# Editing a minibinder against a Corynebacterium CinA family protein

The binder covers an exposed β-strand edge on a CinA family protein from Corynebacterium, along with the loop leading into that strand and parts of the neighbouring helices. This surface offers backbone hydrogen-bonding groups, a hydrophobic patch around a tryptophan, and a cluster of arginines.

Target sequence: MSDETRGEREAGTPGGRTPRERICPENPPRGNAHDLAAAVVAALRERGETLAWCESLTAGLASATVAEIPGASAVLRGGLVVYATDLKETLAGVPGEVLAAWGPVAKETALHMARGCAEKLGATWVVSLTGVAGPQPQDGHPVGEVWLGVYGPNLWRARRLELMGDRAAIRQESVRVALGDLLGLLGAE

Starting binder, 64 residues: LRLRDPDGDEYILENYYTTKIGGEEFYGLYVNGDEDDVVYIPESAADEPLPANLDLSRLVVVRR

Co-folded model of the target and the binder:
């Protein structure tokens, strides 16, 4: 099922820590999307930072989930819904050559969606989501393939997700995972 | 490559690559050696502690 785990690291200085250590991105805090969103809002408020979303397959669901949290207006700048491929270029600033080379569902596309949105909306952190909610595959990408991008201070990350379920489940899980990944990077518990 | 976490703890990473994205230079690092989970850190910012709570011990590439 999961093919993202390849083995163990063989280089670098090991980091050993006691409980309450840093949350690793591959092991983000657990919980439902509402509780994760509340934790993200709290963490961003404490840091004095802001958030925006660049959403394709989730079509505003991630932004809306954060907006449910009382106090979200202090941290949520907004978001872009770039559902059609050409809007990724015209609204989010994804370079046309990136879209031509990699298409709408790709690491490079998710990375540029996140950075372009950050530049346009002036948010400290941007999370991008682009993928295949189904029920049909898209351009050789299977249903459930979702690229999650994060752009933040001195950090730019892309992670490929392999999600299960129907269209609604894939969209909802994309939001939950994105919130968990962001919360882990913010260092909140 | 020398990076510091938010607590100032230093890690020396040997399995990274360099790349240019949009005309800017980055170090590229895989999380747990997973090519589908990549972190890019600007070369210009590598001398400063990373503001994100990222476990730097997990950013090494596992040889095959």

All structures and binding outcomes here are predictions, with no experimental measurements behind them.

In the starting model, binder Asp36, Val38 and Tyr40 pair backbone to backbone with target Arg160, Ala158 and Trp156, respectively. Binder Ile21, Phe26 and Tyr40 gather around the target's Trp156, while binder Asp36 and Asp37 form salt bridges with target Arg160 and Arg157. Further along, a binder loop rests Pro51 on target Pro153.

## 1. Asp36→Trp, Tyr40→Val and Val62→Asn

Applied to the starting binder, Asp36→Trp, Tyr40→Val and Val62→Asn are predicted to be highly detrimental to binding. The new tryptophan lies against target Trp147 and Arg160 but gives up the salt bridge. Val40 still touches target Leu111 and Trp156, with a much smaller side chain, and position 62 makes no lasting contact. The backbone bonds at 36 and 40 survive, so the lost charge or aromatic ring is a likelier cause. The edits are dropped.

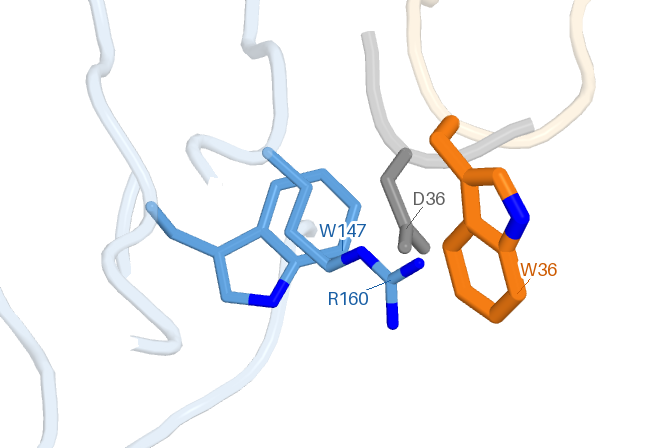
Asp36→Trp, with the old side chain in gray, the new one in orange, and target Trp147 and Arg160 in blue. The close-ups each come from a single predicted structure, whose polar contacts are dashed; some don't hold up in repeat predictions, and the text doesn't count them.

## 2. Ala52→Val

Given Ala52→Val, predicted binding stays about level. The alanine only grazes target Trp125, Leu155 and Leu185, whereas valine settles against the first two as the binder shifts. The added hydrophobic contact brings no clear gain, and the starting design stands.

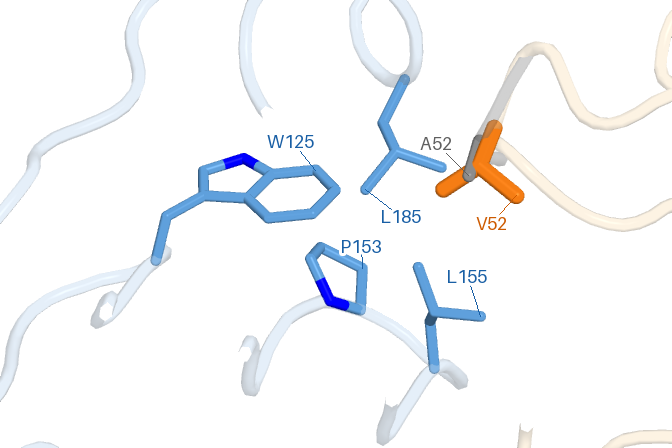
Ala52→Val beside target Trp125, Pro153, Leu155 and Leu185.

## 3. Ala52→Lys

Applied to the starting design, Ala52→Lys probably disfavors binding in the model. The binder shifts, and lysine finds no stable partner. A long, charged side chain may suit this largely nonpolar patch poorly, and the edit is not kept.

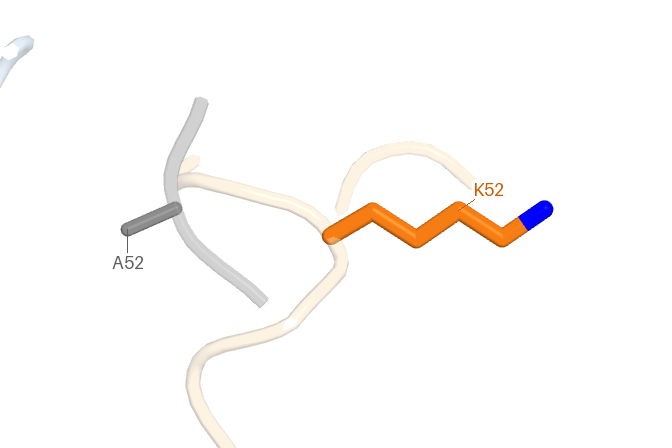
Ala52→Lys, with the old binder laid onto the new pose and no target residue near enough to draw.

## 4. Gly28→Val, Arg58→Lys and Val62→Asn

Together, Gly28→Val, Arg58→Lys and Val62→Asn are predicted to be beneficial for binding. Positions 28 and 62 have no sustained target contact before or after, and Lys58 lies against target Glu26 where arginine made a salt bridge. As the binder shifts, its Asp36 reaches target Trp147, its Ala52 meets target Leu155, and its Asn53 hydrogen-bonds to the backbone of target Ile23. The gain may come from this reseating, though no single edit can be credited. This variant becomes the best design so far.

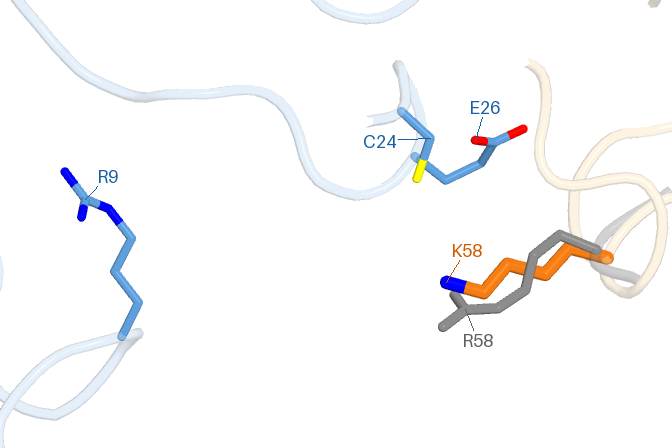
Arg58→Lys with target Arg9, Cys24 and Glu26.

## 5. Asn32→Thr, Asp36→Asn and Leu50→Ile

With Asn32→Thr, Asp36→Asn and Leu50→Ile, computed binding drops. Asn36 keeps the backbone bond to target Arg160 but loses the salt bridge and the contact with target Trp147. Positions 32 and 50 lose glancing contacts, and binder Asn53 loses several interactions. A new salt bridge from binder Glu35 to target Lys107 apparently does not compensate, and the variant is set aside.

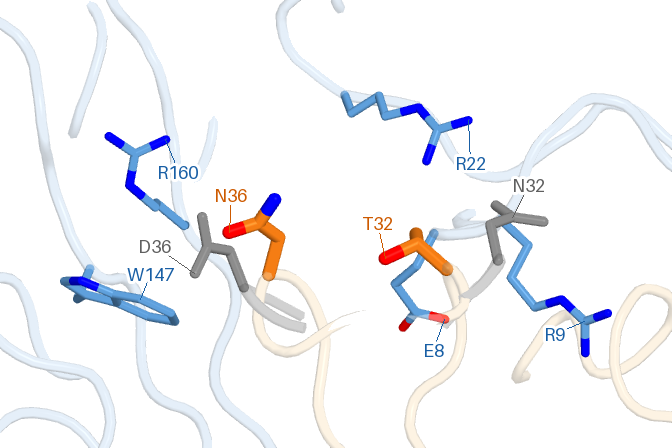
Asp36→Asn and Asn32→Thr, with the old binder laid onto the new pose, near target Glu8, Arg9, Arg22, Trp147 and Arg160.

## 6. Pro51→Phe

Applied to the best design so far, Pro51→Phe is expected to disfavor binding strongly. The proline sits on target Pro153, with its backbone hydrogen-bonded to target Arg47. Phenylalanine holds neither contact, and the binder adopts a different pose. Proline's compact, rigid ring plausibly shapes this loop to fit the target, and it stays.

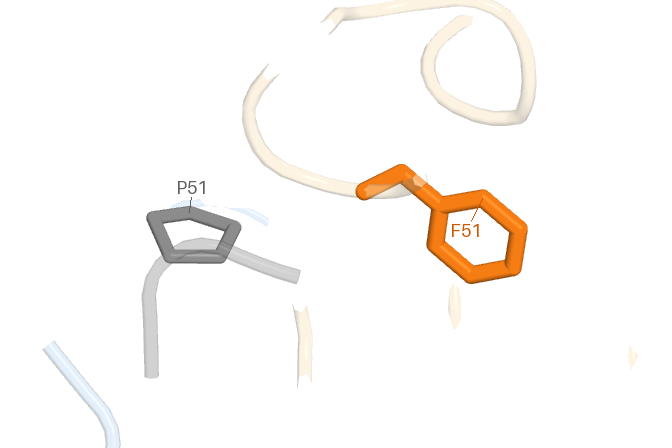
Pro51→Phe, with the old binder laid onto the new pose and no target residue in range.

## 7. Asp7→Asn

Asp7→Asn is predicted to be roughly neutral for binding. Removing the charge ends a salt bridge with target Arg22, and binder Asn53 and Leu54 let go of target Arg22, Ile23 and Pro25. This suggests that these contacts with the target's N-terminal region contribute little. Asp7 is retained.

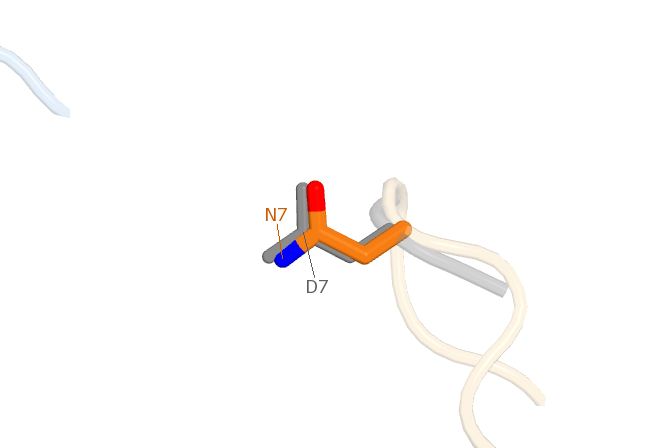
Asp7→Asn, with the old binder laid onto the new pose and no target residue close enough to show.

## 8. Tyr40→Thr, Leu50→Tyr and Asp55→Tyr

Given Tyr40→Thr, Leu50→Tyr and Asp55→Tyr, predicted binding drops steeply. Beforehand, Tyr40 covers target Leu111 and Trp156, Leu50 brushes target Asn154, and Asp55 touches target Cys24. The variant cannot be placed reliably, so its contacts are unknown. Threonine seems too small to replace the ring at 40, but either new tyrosine could also interfere. None is kept.

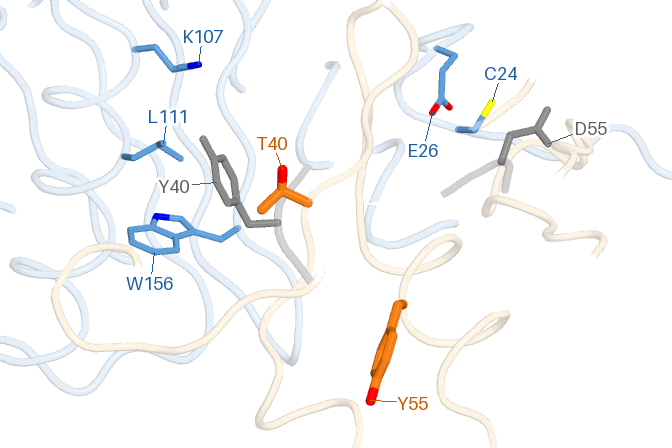
Tyr40→Thr and Asp55→Tyr laid onto the earlier design's pose, with target Cys24, Glu26, Lys107, Leu111 and Trp156.

## 9. Val31→Leu, Asp37→Ala and Pro51→Asp

In the model, Val31→Leu, Asp37→Ala and Pro51→Asp strongly disfavor binding. They replace side chains that engage target Glu26, Arg157 and Pro153, respectively, and no trustworthy pose emerges. Alanine cannot supply Asp37's salt bridge, and aspartate lacks Pro51's backbone restraint. Either loss might be enough, but this variant cannot separate them, and it is discarded.

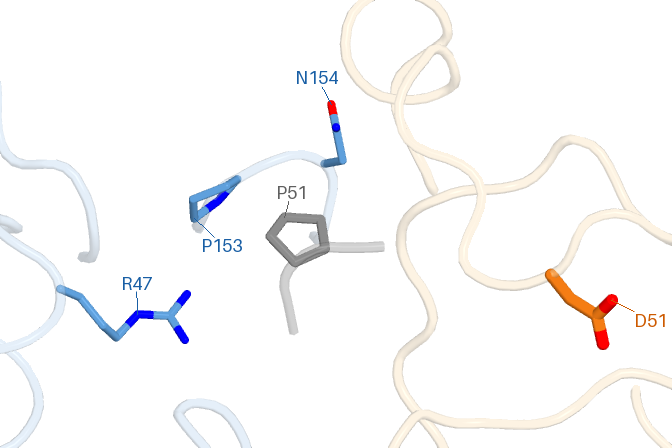
Pro51→Asp laid onto the earlier design's pose, with target Arg47, Pro153 and Asn154.

## 10. Asp37→Tyr

On its own, Asp37→Tyr is predicted to be highly detrimental to binding. The aspartate pairs with target Arg157 and lies against target Arg159, while the tyrosine variant has no dependable pose. A small acid appears well suited to these arginines, although lost charge and added bulk cannot be told apart here. Asp37 stays.

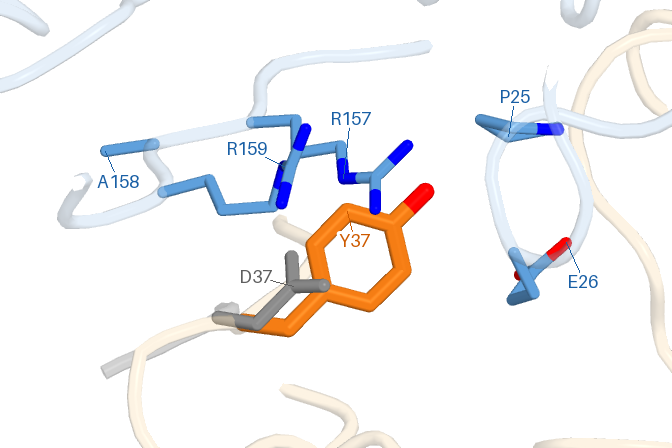
Asp37→Tyr laid onto the earlier design's pose, with target Pro25, Glu26, Arg157, Ala158 and Arg159.

## 11. Ala52→Val

Given Ala52→Val, now on top of variant 4, predicted binding rises. Alanine rests only on target Leu155, whereas valine also reaches target Trp125 and Pro153, probably filling this nonpolar patch more fully. The binder shifts, and its Asn53 and Leu54 release the target's N-terminal region. The same edit is about neutral in variant 2, so its value seems to depend on how the rest of the binder seats the loop. This is now the best design so far.

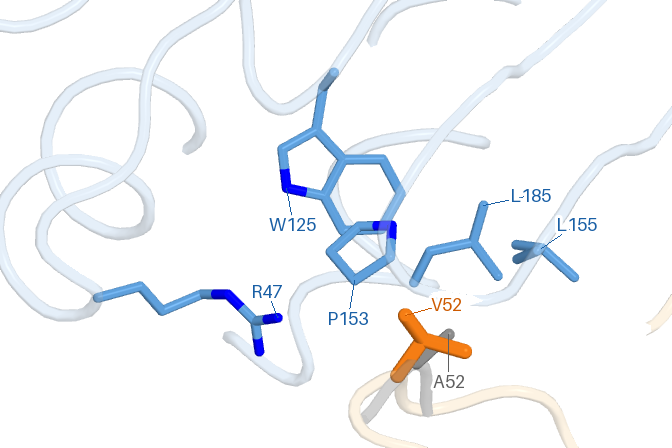
Ala52→Val, with the old binder laid onto the new pose, among target Arg47, Trp125, Pro153, Leu155 and Leu185.

## 12. Leu13→Phe, Tyr17→Pro and Lys20→Glu

Applied to the best design so far, Leu13→Phe, Tyr17→Pro and Lys20→Glu are expected to disfavor binding heavily. None of the original residues holds on to the target. Phe13 picks up target Gly7, but binder Val38 and Val52 slip off target Lys107 and Pro153. Proline lacks a backbone NH and may distort the binder's third strand, though it is not tested alone. The edits are dropped.

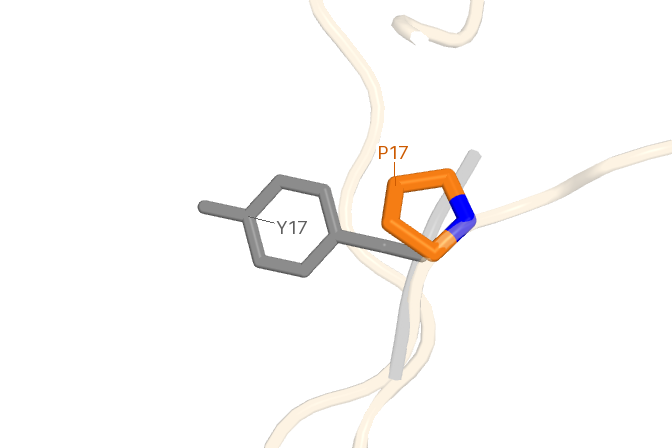
Tyr17→Pro, with the old binder laid onto the new pose and no target residue near enough to draw.

## 13. Ile21→Glu, Tyr40→Gln and Lys58→Tyr

Ile21→Glu, Tyr40→Gln and Lys58→Tyr are together predicted to be very detrimental to binding. Glu21 and Gln40 still touch target Trp156, but both are polar, and position 40 no longer reaches target Leu111. Binder Asp36 also loses its salt bridge, and the loop loosens from target Pro153 and Leu185. Tyr58 gains target Cys24 and Pro25, and binder Asp5 and Asp7 pair with target Arg22, which seems a poor trade for the central contacts. The variant is set aside.

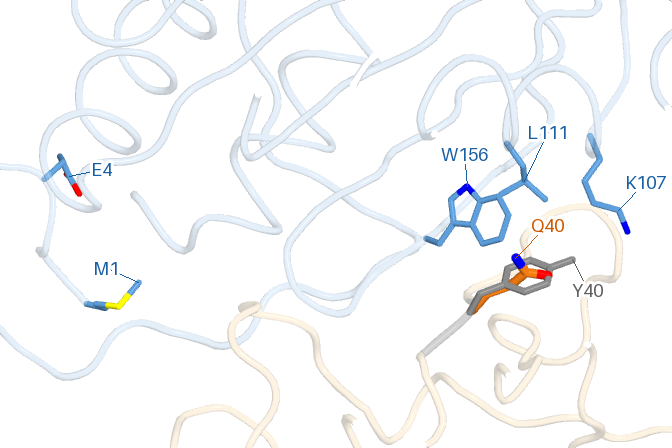
Tyr40→Gln with target Met1, Glu4, Lys107, Leu111 and Trp156.

## 14. Glu48→Arg

With Glu48→Arg, computed binding stays about level. Neither side chain at this loop position engages the target consistently, which probably explains why a charge reversal is tolerated. The edit is not carried forward.

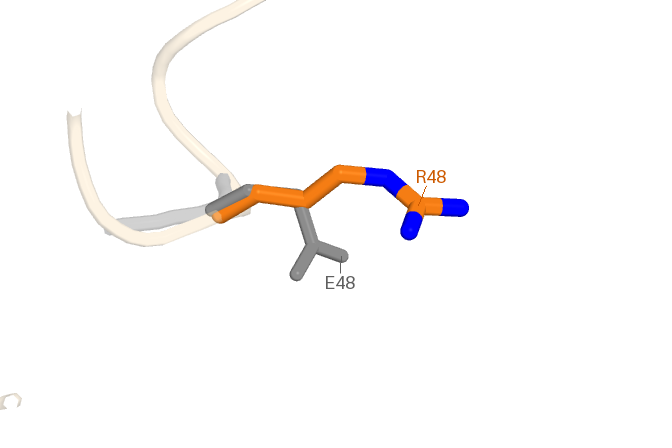
Glu48→Arg, with no target residue in range.

## 15. Pro6→Ala

Applied to the best design so far, Pro6→Ala is modelled as essentially binding-neutral. The pose shifts, but neither residue makes a lasting target contact. Unlike binder Pro51, this loop proline seems dispensable, though with nothing gained it remains.

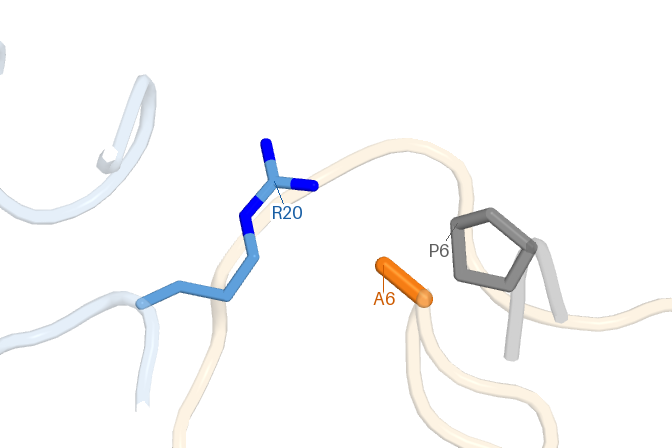
Pro6→Ala near target Arg20.

## 16. Ile21→Leu, Ala45→Leu and Lys58→Met

Ile21→Leu, Ala45→Leu and Lys58→Met are predicted to be severely detrimental to binding. Leu21 and Leu45 keep their predecessors' partners, target Trp156 and Asn154, and position 58 stays unengaged. The binder shifts, however, and its Val52 and Asn53 lose their packing against target Pro153 and Leu185. Extra bulk at 45 might displace the loop, but the contacts hardly explain so large a drop. None is kept.

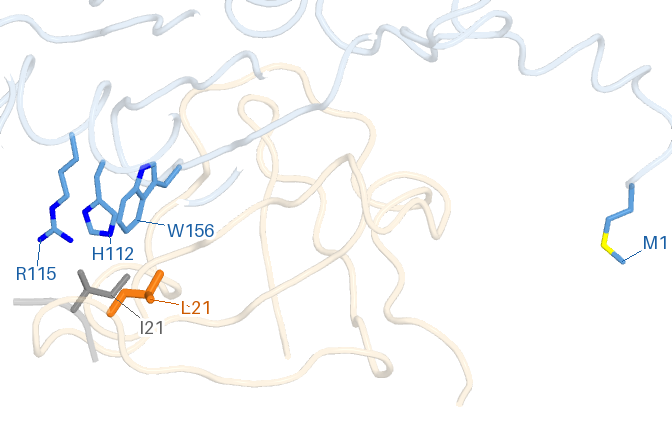
Ile21→Leu with target Met1, His112, Arg115 and Trp156.

## 17. Phe26→Ile, Asn32→Ile and Tyr40→Lys

Given Phe26→Ile, Asn32→Ile and Tyr40→Lys, predicted binding drops sharply. Asn32 has no regular target partner, but Phe26 and Tyr40 both lie against target Trp156. Removing both rings and placing a charge at that hydrophobic patch is the likely problem, though there is no reliable pose to inspect. The variant is discarded.

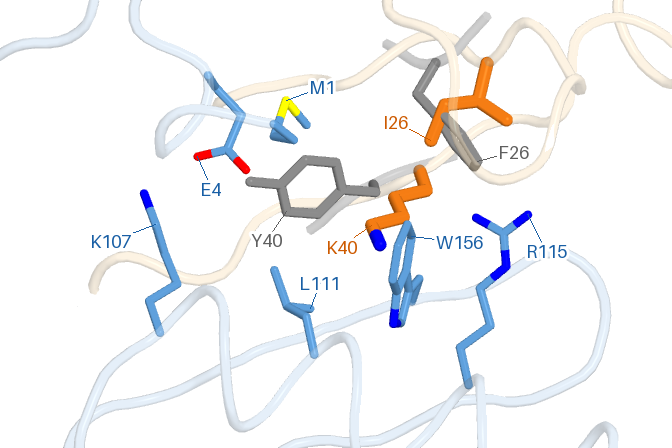
Tyr40→Lys and Phe26→Ile laid onto the earlier design's pose, with target residues including Lys107, Leu111, Arg115 and Trp156.

## What this target wants from a binder

The best design overall is variant 11, which carries Gly28→Val, Ala52→Val, Arg58→Lys and Val62→Asn. It is predicted to bind far better than the start, with a confidently modelled interface.

Final sequence: LRLRDPDGDEYILENYYTTKIGGEEFYVLYVNGDEDDVVYIPESAADEPLPVNLDLSKLVVNRR

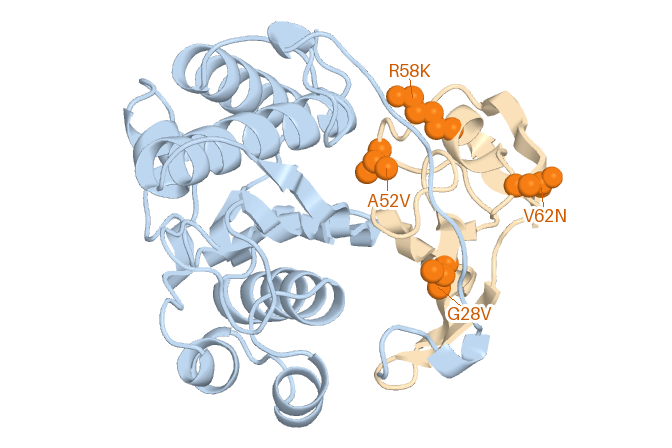
The final complex, with the target pale blue, the binder pale orange, and side chains that differ from the start as orange spheres.

The predictions favor a binder that pairs its backbone at 36, 38 and 40 with the target's strand edge and matches the chemistry on either side. Toward target Arg157 and Arg160, that means small acids, with firmer evidence for Asp37 than for Asp36. Around target Trp156 and Leu111, it means hydrophobic and aromatic side chains, here Ile21, Phe26 and Tyr40. Every variant replacing one of these three fares far worse, although always in company with other edits.

In the binder's loop, the models favor Pro51 against target Pro153, then a modest hydrophobe such as Val52 against target Trp125 and Leu155, with binder Asn53 and Leu54 resting on target Leu185.

The predictions argue against aromatic replacements at 37 or 51, probably against lysine at 52, and more tentatively against small or polar residues at 40 or proline within a strand. Contacts with the target's N-terminal region appear to be worth little, and the edits tried at binder positions 6 and 48 leave predicted binding about where it was.